Nanobody mutations at a site on a cupin family protein

The most distinctive residue of this site was a histidine on a target loop, surrounded by side chains from the nanobody's CDR1, CDR3 and framework. The target was a quercetin dioxygenase-like cupin family protein from Actinomycetes, possibly a single domain of it. All structures and binding outcomes here were computed predictions, and none was measured in an experiment.

Target sequence: MDKKSLTAVARQQLKLAATATSGRSSQTLYGGHTHSLRQTVIALTAGQSLAEHENPGEATLQVLTGTLTVISGVNEWKGSPGDLLVVPAARHSVKAIDDVVFLLTVAK

Starting nanobody: EVQLVESGGGLVQPGRSLTLSCAASGFTFEDVYSGWYRQAPGKQRELVAAIMYESTEYADSVKGRFTISRDNAKNSIYLQMNSLRPEDTALYYCAANEITSAKDYWGQGTQVTVSS

Computed backbone of the complex, before any changes:
Amino acid sequence: MDKKSLTAVARQQLKLAATATSGRSSQTLYGGHTHSLRQTVIALTAGQSLAEHENPGEATLQVLTGTLTVISGVNEWKGSPGDLLVVPAARHSVKAIDDVVFLLTVAK
Amino acid sequence: EVQLVESGGGLVQPGRSLTLSCAASGFTFEDVYSGWYRQAPGKQRELVAAIMYESTEYADSVKGRFTISRDNAKNSIYLQMNSLRPEDTALYYCAANEITSAKDYWGQGTQVTVSS
Repeated sequence: MDKKSLTAVARQQLKLAATATSGRSSQTLYGGHTHSLRQTVIALTAGQSLAEHENPGEATLQVLTGTLTVISGVNEWKGSPGDLLVVPAARHSVKAIDDVVFLLTVAK
Repeated sequence: EVQLVESGGGLVQPGRSLTLSCAASGFTFEDVYSGWYRQAPGKQRELVAAIMYESTEYADSVKGRFTISRDNAKNSIYLQMNSLRPEDTALYYCAANEITSAKDYWGQGTQVTVSS
């Protein structure tokens, strides 16, 4: 049985991001390149961002700790702990407002 | 427009080493989950190693022998394979995706054959 605590993973990933040169860390909890579903925990220190790109499939972003914004064109969507955001298919980026950890779910 | 091109495969004796390379065009590896997979005849494709940011992940069967790395300046990932065994014989694939994208990219594979 594969069981992981999102609370524990989030805590660990935030610590790793804080000491990383990039200010970022990640842990794939399920999937990768061979499954239809991928779930990844990502930590970003304040001010860090994910580069802009498109998503031709379906994805959601669940904020576990901290705050972030998802940006697509002129639109912004802010996220706080407990929020679930639907990732836009159009070009978008993700920016940490403060130190943030989120669960990204992608369906292929 | 995105391409992943593997190189470095070949025939080697047990106990020797090989380095596989995967060069990308059409994107950069900075915010990309990427890795190496392998498929031996009659078996399912399996994860060998993956990398994103400074985080790495390895299959139990290769832990301690194989090392994945990324060179952003060359826009490439590598797999250093040490202490090769006959059971490492497989077609090795590079794969990558931008982290918030459902689109996966795969290389065509490079053959590694370990035999005496």

Numbering runs sequentially along each chain, with no antibody scheme. Each mutant was built on and compared with the best design so far, called the reference, and all mutations were in the binder. At the start, binder Tyr33, Tyr37, Ala95 and Trp106 lay against that histidine, target His33. CDR2 ran along the target strand from Arg24 to Ser26, while CDR3 met the target's basic Arg38 and Lys108 and its hydrophobic Ile42, Leu50 and Leu104.

Tyr53Phe, in CDR2, greatly improved predicted binding and became the reference. The ring kept its place against target Arg24, Ser25 and Ser26 and added a contact with Leu50. Only the hydroxyl had been removed, so a nonpolar ring tip probably suited the space beside that leucine better.

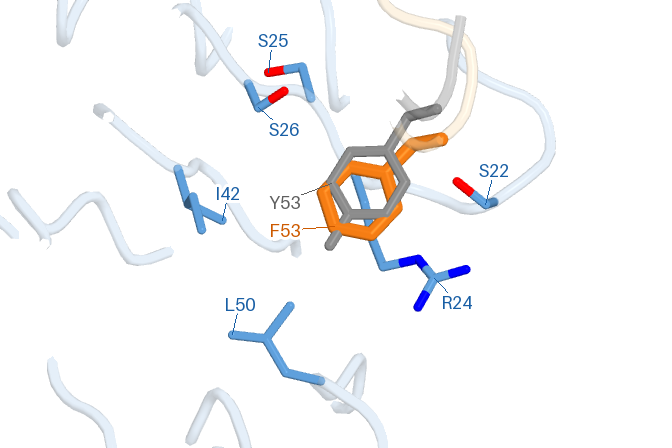
Tyr53Phe near target Arg24, Ser26 and Leu50, with the old side chain gray, the new one orange and target residues blue. Throughout, dashed lines are the polar contacts of just the one model drawn; the description keeps to bonds found in a majority of the models.

Glu54Ala + Ile99Pro was inferior by the score. In CDR2, alanine gave up the glutamate's hydrogen bond to target Ser22 and its contact with Ala20. In CDR3, proline kept the backbone hydrogen bond to target Arg38 but touched Leu50 in place of Thr40, Ile42 and Leu104. Either loss could have been responsible.

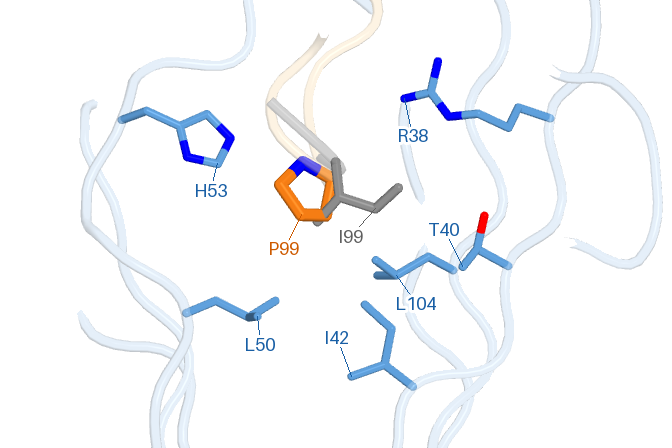
Ile99Pro with target Arg38, Thr40, Ile42, Leu50 and Leu104.

Ser55Asn + Thr100Val was predicted to destabilize the complex strongly. Asparagine in CDR2 met target Ser26 much as serine had. Valine in CDR3 stayed against target His53 and Leu104, but the position lost its hydrogen bonds to His53, Asn55 and His92. Valine has nearly threonine's shape and may have offered too little extra packing in return, although the two mutations were not separated.

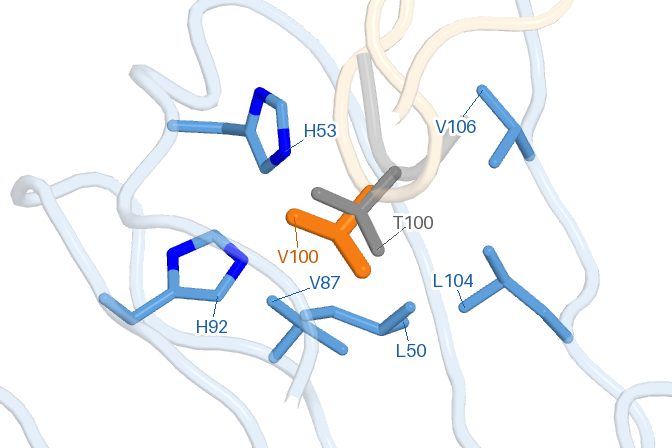
Thr100Val with target His53, His92 and Leu104.

With Met52His + Asn97Lys, predicted binding was reduced. The CDR2 histidine gained a hydrogen bond to target Ser26. The CDR3 lysine, replacing an asparagine that rested on target His33, brought positive charge close to target Arg38 and Lys108, and binder Tyr37 lost both hydrogen bonds to His33. Repulsion and crowding were plausible causes, though the histidine could have contributed.

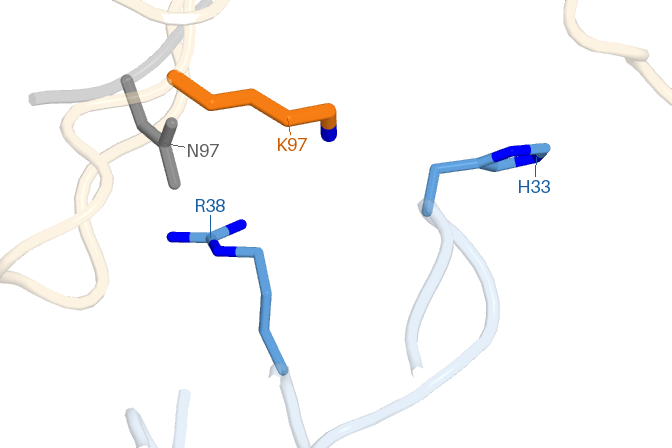
Asn97Lys with target His33 and Arg38.

Asn97Asp + Ile99Ala left predicted binding essentially unchanged, and the reference stayed. Aspartate remained against target His33 and formed salt bridges with Arg38 and Lys108, while alanine lost the isoleucine's packing against target Thr40, Ile42 and Leu104. A gain in charge pairing may have offset a loss of buried surface.

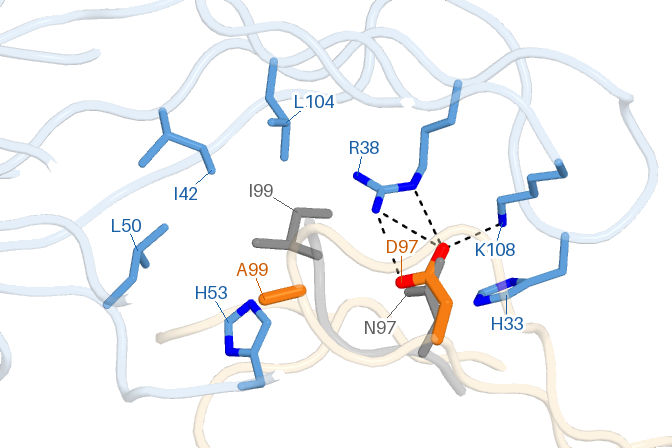
Asn97Asp + Ile99Ala with target His33, Arg38, Ile42, Leu104 and Lys108.

Glu57Gln, in CDR2, was about level with the reference by the score and was not kept. Both side chains touched target Thr28 and hydrogen-bonded to its backbone, and glutamine also reached Gln27. The negative charge apparently mattered little here.

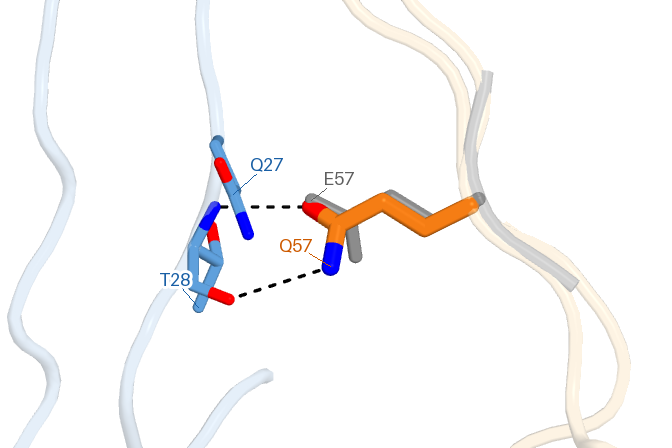
Glu57Gln with target Gln27 and Thr28.

Asn97Ser was predicted to stabilize the complex and was carried forward. Where asparagine had leaned on target His33, serine hydrogen-bonded to target Arg38. That arginine also gained a contact with binder Tyr33 and a hydrogen bond to the backbone of binder Glu98. The smaller polar side chain seemed to let its neighbours settle around the arginine.

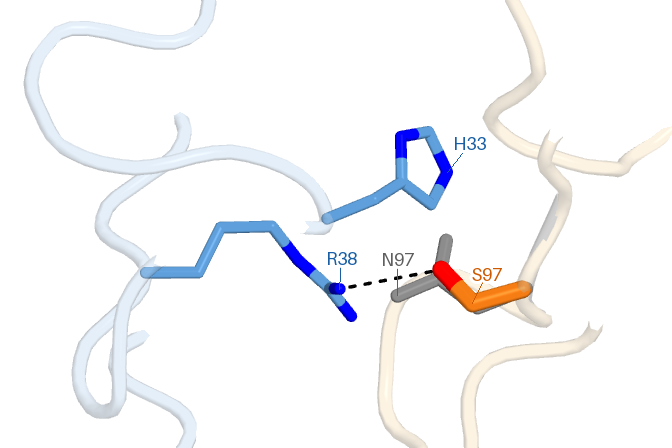
Asn97Ser with target His33 and Arg38.

Glu98Gly + Thr100Leu, both in CDR3, was superior by the score and became the reference. Glycine gave up a contact with target His53 but kept the backbone bond to Arg38. Leucine traded hydrogen bonds with target Asn55 and His92 for a main-chain bond to Gly57, and reached Val87 as well as Leu104. Binder Ser101 and Tyr105 also picked up hydrogen bonds to target Glu54. A flexible glycine and a longer hydrophobic side chain may together have reseated the loop, but neither could be credited alone.

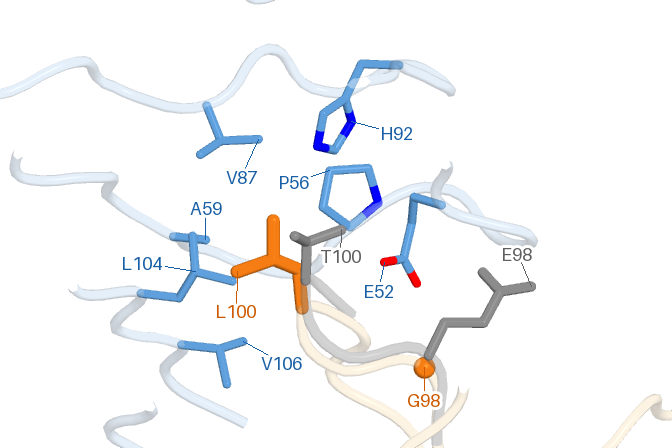
Glu98Gly + Thr100Leu with target Val87, His92 and Leu104.

Ser34Asp + Asp104Ser reduced predicted binding. Position 34 in CDR1 only grazed target His33 with either side chain. In CDR3, serine made a hydrogen bond to the backbone of target His33 but lost the aspartate's salt bridges to Arg38 and Lys108. Those bridges were the likelier cost, though the pair left this unproven.

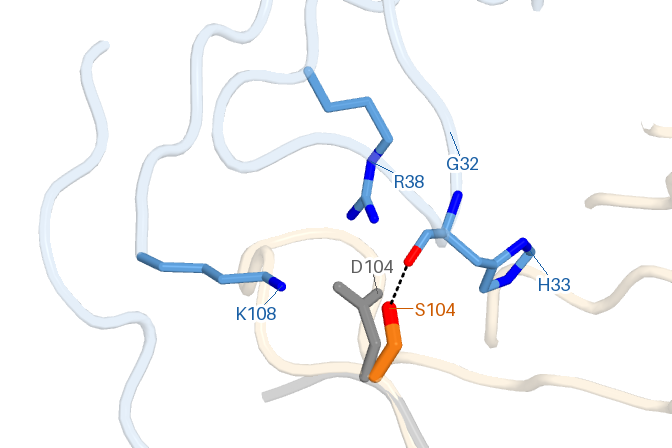
Asp104Ser with target His33, Arg38 and Lys108.

Asp104Glu was far inferior by the score. Glutamate kept the salt bridge to target Lys108 but lost the one to Arg38, and binder Tyr33 lost its backbone hydrogen bond to target His33. Since the charge was the same, the extra methylene probably put the carboxylate out of position to serve both basic residues.

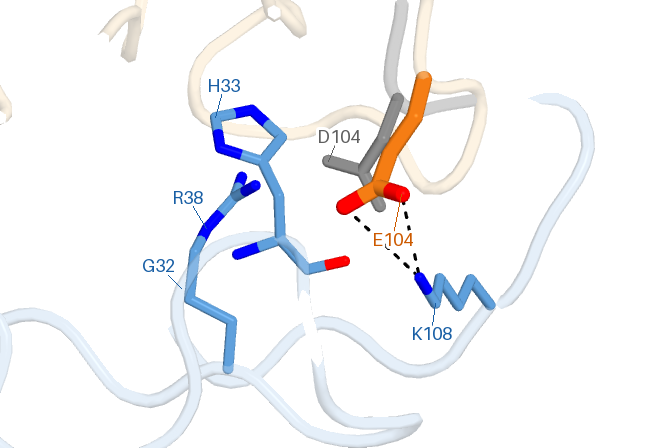
Asp104Glu with target His33, Arg38 and Lys108.

Ile99Thr was predicted to destabilize the complex. Threonine held the backbone bond to target Arg38 and the contact with Leu104, but touched Leu50 instead of Thr40 and Ile42. Next door, binder Leu100 lost its main-chain bond to target Gly57. A shorter, more polar side chain seemed to fill this largely hydrophobic surface less well.

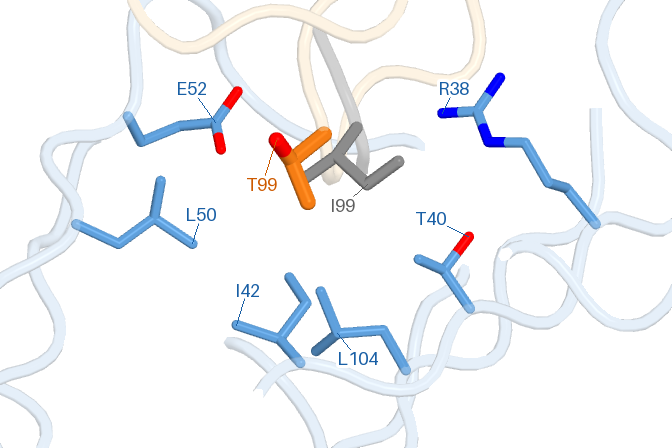
Ile99Thr with target Thr40, Ile42, Leu50 and Leu104.

For Asp31Thr + Gly98Leu, predicted binding was sharply reduced. Threonine in CDR1 removed the salt bridge to target Arg24. Leucine added a contact with target Glu52, but neighbouring binder Ile99 came away from target Thr40, Ile42 and Leu104. The missing charge pair, a displaced CDR3 or both could have accounted for the drop.

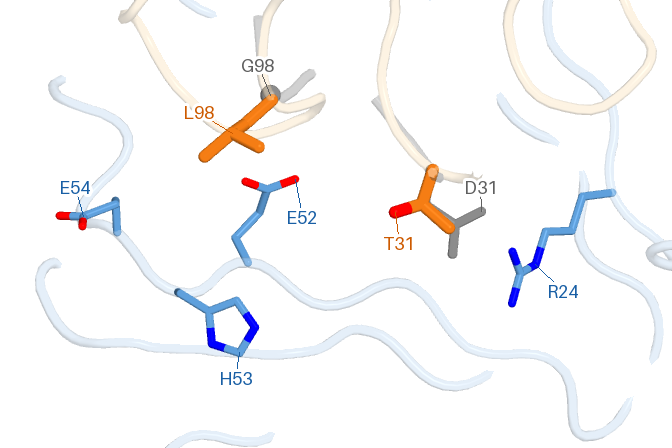
Asp31Thr + Gly98Leu with target Arg24, Glu52 and His53.

Ala95Tyr, at the base of CDR3, came out far inferior by the score. Alanine had sat directly against target His33. Tyrosine hydrogen-bonded to target Lys108 instead, while binder Tyr33 lost its contacts with target Thr28 and Gly32 and its backbone bond to His33. The large ring most likely crowded the space that received the histidine loop.

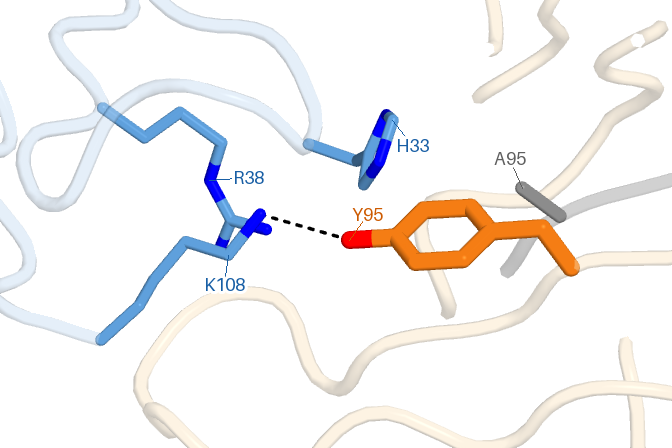
Ala95Tyr with target His33, Arg38 and Lys108.

Ile99Ala, this time alone, reduced predicted binding. The backbone bond to target Arg38 survived, but a contact with Leu50 replaced those with Thr40, Ile42 and Leu104, and binder Ser101 and Tyr105 let go of target Glu54. This supported a need for isoleucine's bulk. It also suggested that Asn97Asp had compensated in the earlier pair, although the reference had changed since then.

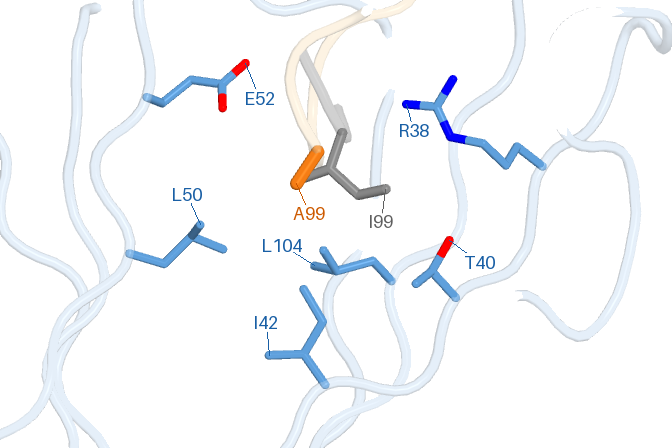
Ile99Ala with target Thr40, Ile42, Leu50 and Leu104.

Phe53Leu was predicted to destabilize the complex severely. Leucine still touched target Arg24 and Ser25 but no longer Ser26 or Leu50, and binder Ser55 also lost its packing against Ser26. Hydrophobicity alone appeared insufficient, and spanning the strand and the target leucine probably took a broad, flat ring.

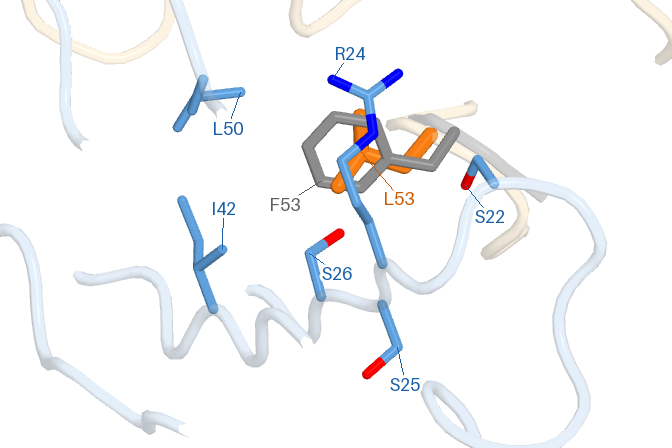
Phe53Leu with target Arg24, Ser25, Ser26 and Leu50.

With Gly35Lys, in CDR1, predicted binding was greatly reduced. Glycine had made only marginal contact with target His33. Lysine placed a positive charge near target Arg38, and binder Tyr33 lost its contacts with target Thr28 and Gly32 along with its backbone bond to His33. Both charge and bulk may have hurt, so a residue with hardly any contacts could still have mattered by leaving room.

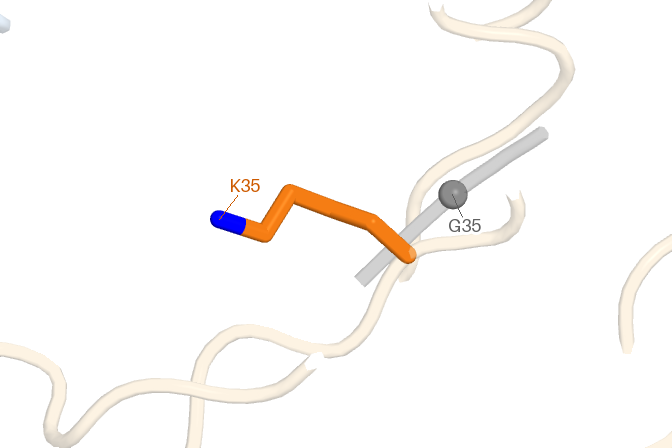
Gly35Lys, with no target residue near enough to be drawn.

Ser97His was far inferior to the reference by the score. Histidine kept a hydrogen bond to target Arg38 and added packing against both Arg38 and His33. However, binder Tyr33 lost its contacts with target Gly32 and Arg38 and its backbone bond to His33. As with lysine at this position, a large side chain seemed to disturb the binder's hold on the histidine loop.

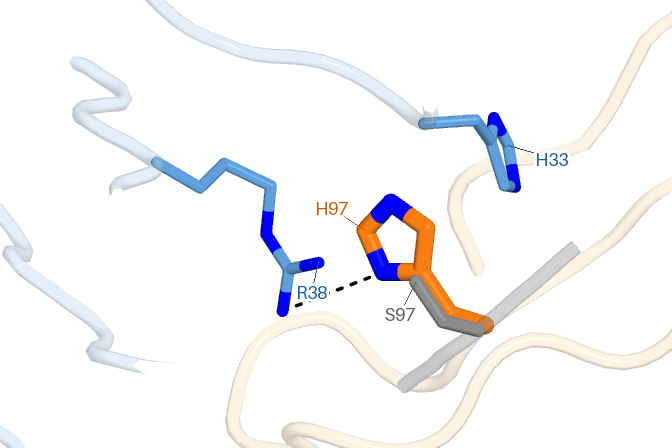
Ser97His with target His33 and Arg38.

The best design overall carried Tyr53Phe + Asn97Ser + Glu98Gly + Thr100Leu. It was far superior to the start by the score, and its interface was predicted with confidence.

Final nanobody: EVQLVESGGGLVQPGRSLTLSCAASGFTFEDVYSGWYRQAPGKQRELVAAIMFESTEYADSVKGRFTISRDNAKNSIYLQMNSLRPEDTALYYCAASGILSAKDYWGQGTQVTVSS

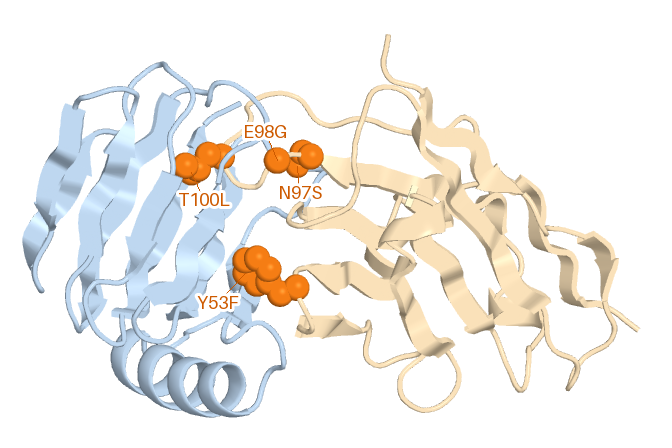
The whole final complex, with the target pale blue, the binder pale orange and side chains that differ from the start as orange spheres.

Taken together, the predictions favored a binder that enclosed target His33 with the aromatic Tyr33, Tyr37 and Trp106, none of which was varied, and kept the nearby positions small: glycine at 35, alanine at 95 and a short polar serine at 97. For target Arg38 and Lys108 they favored aspartate at binder position 104, which bridged both. Binder Asp31 supplied a similar charge partner for target Arg24, though it was only changed within a pair.

On the hydrophobic surfaces, the predictions favored phenylalanine over tyrosine or leucine at binder position 53, isoleucine at 99 against target Thr40, Ile42 and Leu104, and binder Gly98 together with Leu100 to reach target Val87. They weighed against lysines near the target's basic pair, bulky replacements around its histidine, a longer acid at binder position 104 and smaller side chains at 99. Several mutants gained a contact at the mutated residue and still ranked lower, often as binder Tyr33 or Ile99 lost theirs, which made those two positions the ones to inspect after any change.